The target was a bacterial methylated-DNA--protein-cysteine methyltransferase.

Target sequence: MKKQNNQPWYFNTFATQACDVTLVGSDEGLHILHLETGEGKKDGFIIEQDWIEDNARFSDVKQQLIEYFSGSRQDFDLSTPLAPIGTPFQQSVWHALNQIQTGSTCRYMDIANQIHNPKAVRAVGAAIGKNPIPVIIPCHRVVGANGSLTGFAHGIPMKQTLLNLEGVSF

Starting nanobody binder, numbered sequentially along the chain: QVQLQESGGGLVQAGGSLRLSCAASGSVSSYYVMTWYRQAPGKQREWVATMTFRNRALYASSVEGRFTLSRDNAKNTVYLQMNSLKPEDTAVYYCNLAQKDGLYWGQGTQVTVSS

Every structure and binding effect described here was predicted by computation, not measured.

The first design changed binder alanine 57 to leucine in CDR2, where the alanine only grazed target Gln17. In the prediction, the variant seemed to bind less strongly than the starting design. Leucine also just grazed Gln17, and added packing by binder Phe53 and Arg56 did not explain the decline. Alanine stayed.

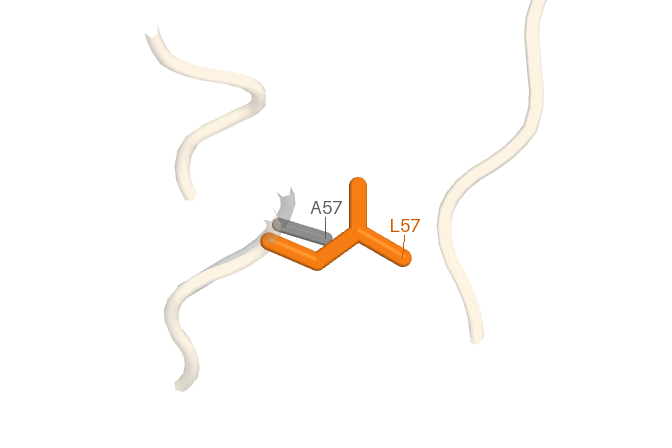
Alanine 57 to leucine, with the old side chain gray and the new one orange; target residues, blue in close-ups, were too distant to draw. These views use one predicted model apiece and draw its polar contacts as dashes; a bond that most other predictions lack is treated as absent in the text.

The next substitution, asparagine 55 to aspartate, replaced a CDR2 residue with no lasting target contact. Judged against the starting design, the variant's predicted hold was firmer. Aspartate made no lasting contact either, leaving the gain unexplained. Asp55 was carried forward.

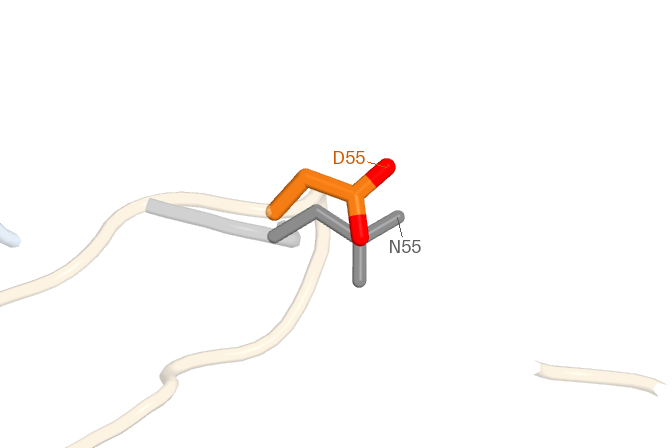
Asparagine 55 to aspartate, with no target residue near enough to draw.

In CDR1, tyrosine 31 to arginine replaced a ring lying against target Thr37, Glu39 and Pro157. The modelled variant engaged the target far less strongly than the best design so far did. Arginine hydrogen-bonded to the target's Thr37 backbone and rested on Gly38, apparently a poor exchange for the ring's contacts. Tyrosine was retained.

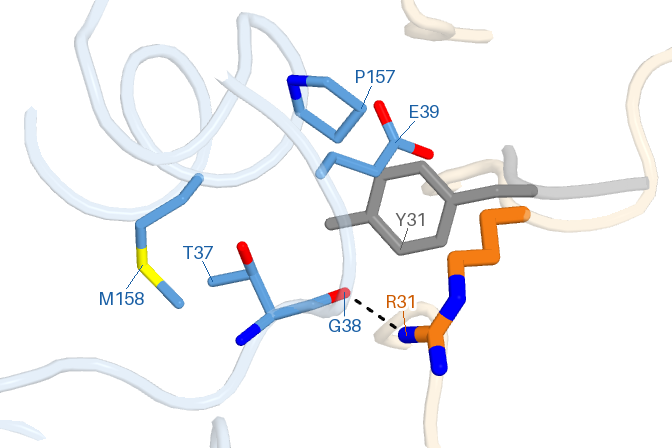
Tyrosine 31 to arginine, beside target Thr37, Gly38, Glu39 and Pro157.

Alanine 98 to isoleucine enlarged a CDR3 residue that sat against target Pro157. This variant appeared, by computation, to bind far less strongly than the best design so far and was dropped. It could not be placed reliably on the target, perhaps because the branched side chain lacked room.

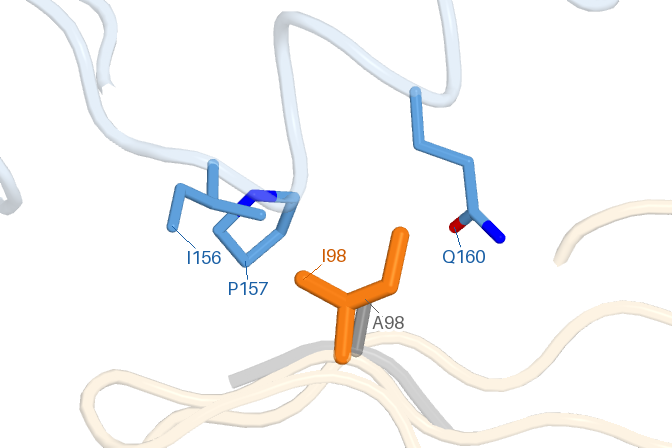
Alanine 98 to isoleucine, overlaid on the earlier design's pose, with target Ile156, Pro157 and Gln160.

Two CDR2 substitutions came together, threonine 52 to arginine and phenylalanine 53 to methionine. The threonine had brushed target Gln17 and Ala18, while the phenylalanine leaned on target Thr37. Against the best design so far, the predicted hold was far looser. No dependable binding arrangement emerged, neither substitution could be blamed alone, and both were discarded.

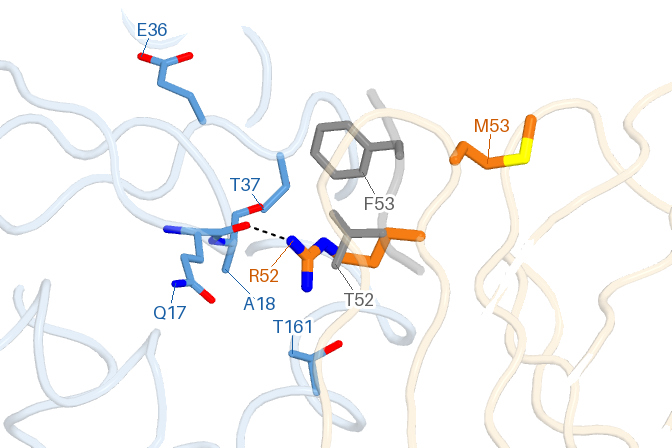
Threonine 52 to arginine and phenylalanine 53 to methionine, near target Gln17, Ala18 and Thr37.

Leucine 58 to tyrosine altered a CDR2 residue resting on target Gln17. The variant was predicted to engage far less strongly than the best design so far. Tyrosine hydrogen-bonded to the target backbone at Gln17, Ala18 and Phe69, and further bonds formed elsewhere. However, binder Asn96 lost its bond to target Gln160, and binder Tyr37 and Ala98 lost their packing against target Asn164 and Pro157, respectively. The larger ring may have shifted the binder, and leucine stayed.

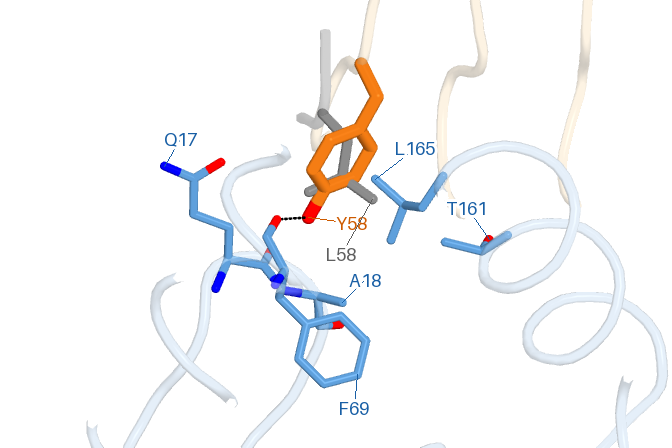
Leucine 58 to tyrosine, among target Gln17, Ala18, Phe69 and Leu165.

Tyrosine 31 to glutamine again replaced the CDR1 ring that met target Thr37, Glu39 and Pro157. The modelled variant seemed to bind far less strongly than the best design so far and was set aside. Glutamine merely skimmed target Thr37, Gly38 and Glu39. Together with arginine, it suggested that long, flexible polar side chains settled poorly here.

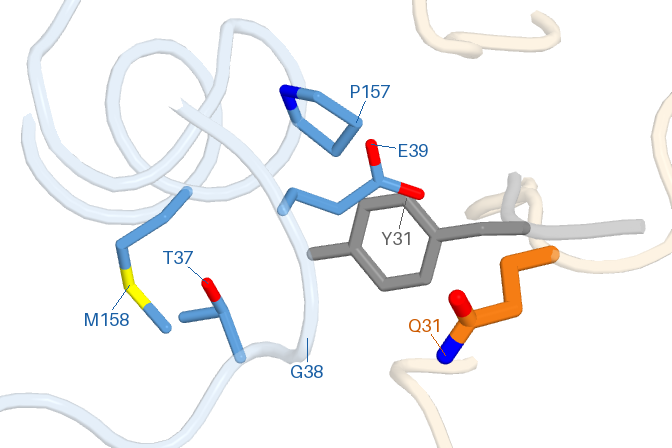
Tyrosine 31 to glutamine, beside target Thr37, Gly38, Glu39 and Pro157.

Threonine 52 to leucine changed the CDR2 residue that lightly touched target Gln17 and Ala18. Compared with the best design so far, the computed hold was firmer. Leucine nestled against target Ala18 and Thr161, whose methyl groups probably suited its nonpolar side chain. Binder Arg56 also gained packing against target Ala18, and binder Arg45 a hydrogen bond to the target's Phe170 backbone. Leu52 was carried forward with Asp55.

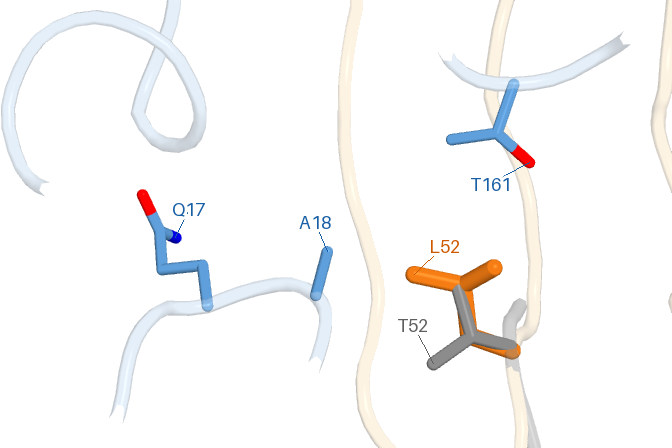
Threonine 52 to leucine, with target Gln17, Ala18 and Thr161.

Another CDR2 design combined phenylalanine 53 to leucine with arginine 56 to glutamine. The phenylalanine had rested on target Thr37. The arginine had hydrogen-bonded to the target's Thr16 backbone, lain along Gln17, Ala18 and Cys19, and formed a salt bridge with Asp20. The modelled variant engaged far less strongly than the best design so far did. Both replacements made only glancing contact, so lost packing and charge pairing probably mattered, in unknown shares. Neither was kept.

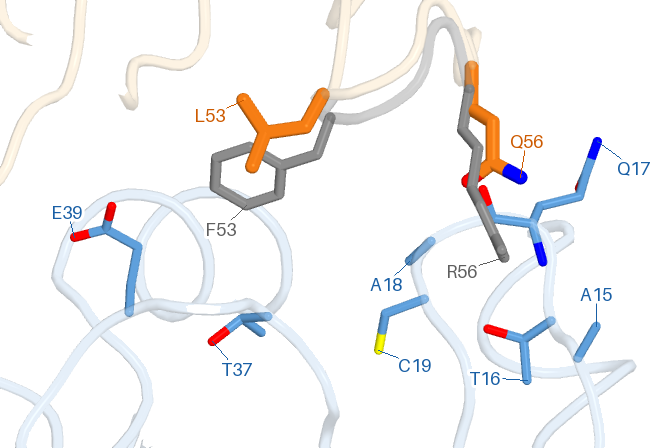
Phenylalanine 53 to leucine and arginine 56 to glutamine, near target Thr16, Gln17, Ala18 and Thr37.

Leucine 58 to alanine in CDR2 accompanied glycine 102 to threonine in CDR3. The leucine had lain against target Gln17 and Leu165, while the glycine grazed target Ile156. The variant appeared in the prediction to bind far less strongly than the best design so far and was dropped. Its placement was uncertain. Losing leucine's packing was a plausible cause, but threonine could also have contributed.

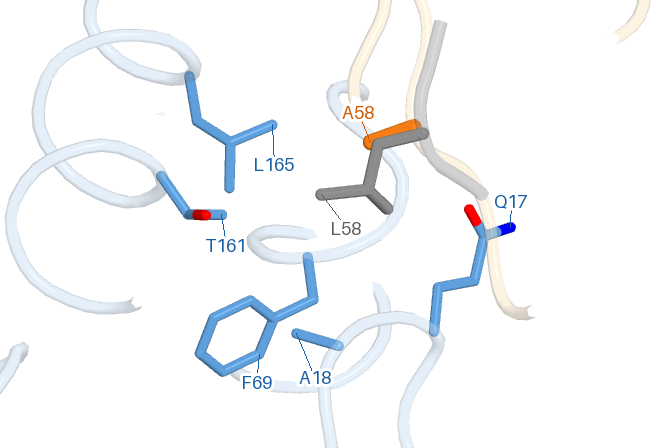
Leucine 58 to alanine, with target Gln17, Phe69 and Leu165.

Leucine 58 to proline changed the same neighbour of target Gln17 and Leu165 on its own. Judged against the best design so far, the predicted hold was far looser. Proline scarcely reached target Gln17, Phe69 and Thr161. Its compact ring probably could not reproduce leucine's packing and may have strained the backbone. Leucine remained.

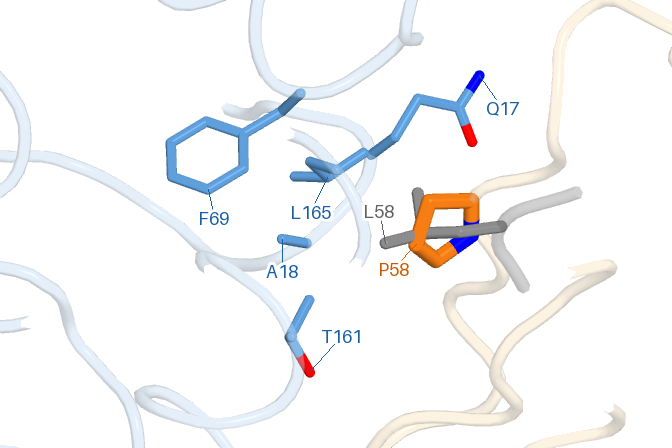
Leucine 58 to proline, with target Gln17, Phe69, Thr161 and Leu165.

Alanine 98 to leucine revisited the CDR3 contact with target Pro157. The variant was computed to engage far less strongly than the best design so far. Leucine pressed against target Ile156, Pro157 and Gln160, but binder Tyr37 and Asn96 lost their hydrogen bonds to that glutamine. As with isoleucine, extra bulk apparently crowded the site, and alanine stayed.

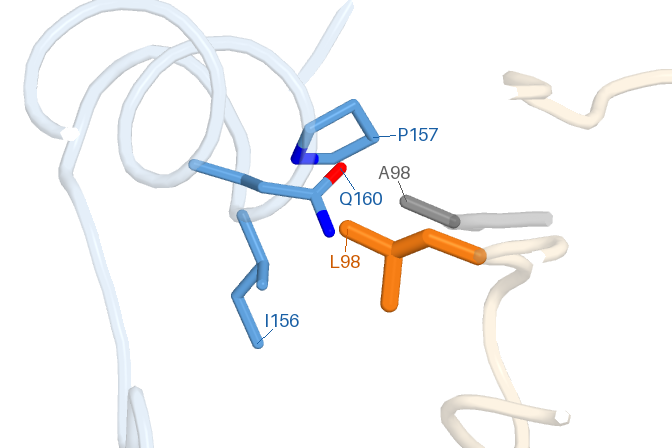
Alanine 98 to leucine, against target Ile156, Pro157 and Gln160.

Threonine 35 to isoleucine in CDR1 was paired with arginine 56 to valine in CDR2. The threonine had brushed target Gln160 and Asn164, while the arginine spanned target Thr16 to Asp20. The modelled variant seemed to bind far less strongly than the best design so far and was discarded. No reliable complex emerged. Valine could not supply arginine's salt bridge, although its effect was not isolated.

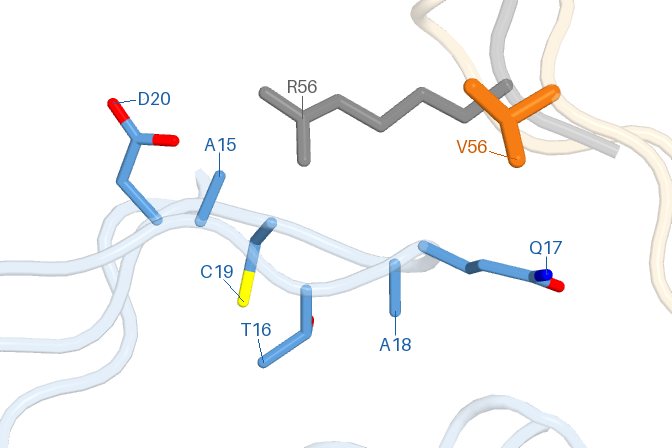
Arginine 56 to valine, beside target Ala15 through Asp20.

Valine 33 to leucine in CDR1 came with arginine 56 to glutamate. The valine had rested on target Pro157, and the arginine had paired with target Asp20. Relative to the best design so far, the predicted hold was far looser. The binder's position was again unresolved. Glutamate might have repelled Asp20, or leucine might have crowded Pro157. Neither was retained.

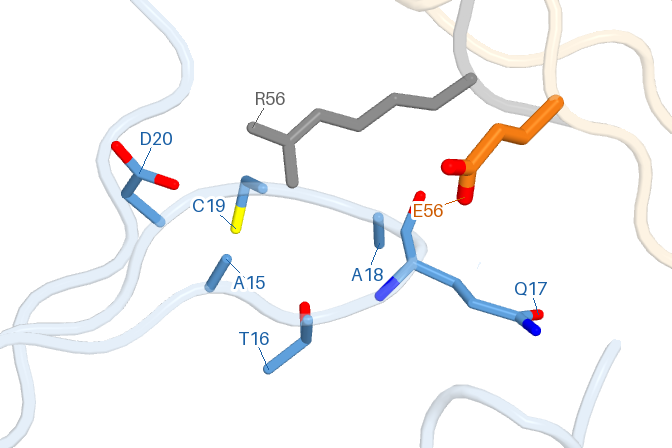
Arginine 56 to glutamate, beside target Ala15 through Asp20.

Leucine 52 to asparagine put a polar group at the CDR2 contact with target Ala18 and Thr161. The modelled variant engaged less strongly than the best design so far did. Asparagine hydrogen-bonded to the Ala18 backbone but lost leucine's packing. Despite new contacts elsewhere, binder Leu58 also lost its packing against target Leu165. Nonpolar contact seemed more valuable at position 52, and leucine stayed.

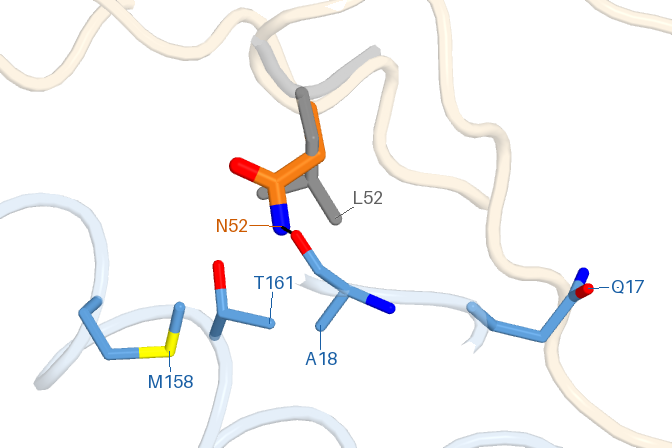
Leucine 52 to asparagine, with target Gln17, Ala18, Met158 and Thr161.

Tyrosine 31 to serine in CDR1 accompanied glycine 102 to serine in CDR3. By then the tyrosine leaned only on target Glu39, and the glycine grazed target Ile156. In the prediction, the variant seemed to bind more strongly than the best design so far. Binder Ser31 hydrogen-bonded to Glu39, binder Phe53 gained packing against that glutamate, and binder Ser102 made no persistent contact. A short hydroxyl side chain may have suited the carboxylate, but neither substitution could be credited alone. Both were carried forward.

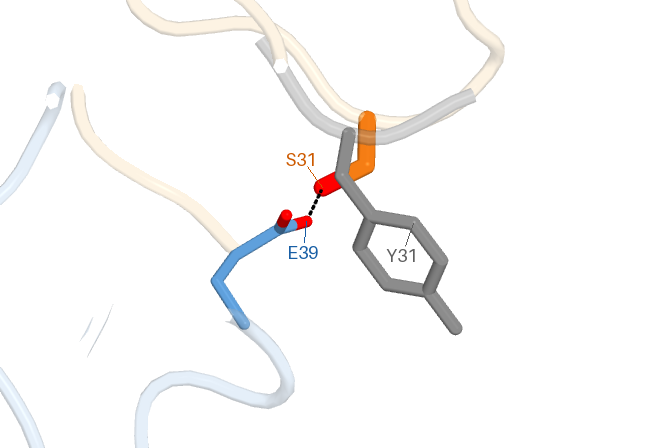
Tyrosine 31 to serine, beside target Glu39.

Arginine 54 to lysine exchanged a CDR2 residue that scarcely touched target Glu36. Judged against the best design so far, the predicted hold was about the same. Lysine made no stable contact, so probably little was at stake in a swap that preserved the charge. Arginine stayed.

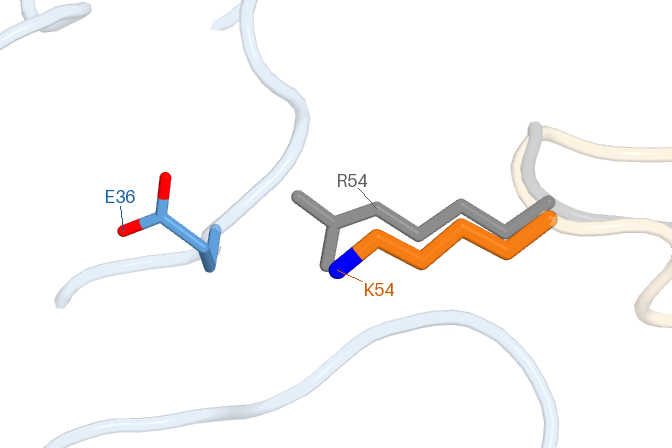
Arginine 54 to lysine, near target Glu36.

The best design overall combined tyrosine 31 to serine, threonine 52 to leucine, asparagine 55 to aspartate and glycine 102 to serine. It was predicted to bind far more strongly than the starting design, with a confidently modelled interface.

Final sequence: QVQLQESGGGLVQAGGSLRLSCAASGSVSSSYVMTWYRQAPGKQREWVATMLFRDRALYASSVEGRFTLSRDNAKNTVYLQMNSLKPEDTAVYYCNLAQKDSLYWGQGTQVTVSS

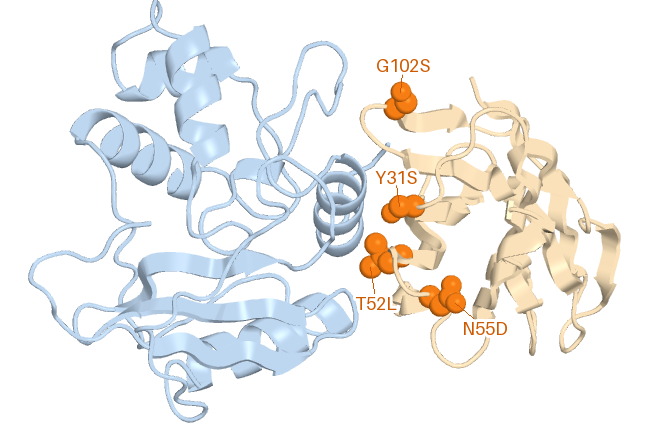
The final complex, with the target pale blue, the binder pale orange and the substituted side chains as orange spheres.

The predictions favored a binder that preserved hydrogen bonds from framework Tyr37 to target Gln160 and Asn164, and from CDR3 Asn96 to Gln160. Binder Val33 and a small Ala98 sat against Pro157 on the same helical stretch of the target. Framework Trp47 and Trp105 supplied aromatic packing, framework Arg45 bonded to the target's final residues, and binder Leu103 met target Leu149, although these positions were never varied.

In CDR2, the predictions favored leucine at 52 against target Ala18 and Thr161, and leucine at 58 against target Gln17 and Leu165. Aspartate at 55 helped without an evident contact. Paired substitutions supported, less directly, an aromatic Phe53, a long, positive Arg56 reaching target Asp20, and, in CDR1, a short, polar Ser31 beside target Glu39. The predictions disfavored bulk at binder position 98, long polar side chains at 31, asparagine at 52, and tyrosine or proline at 58. Added contacts did not improve predicted binding when they came at the expense of hydrogen bonds to target Gln160.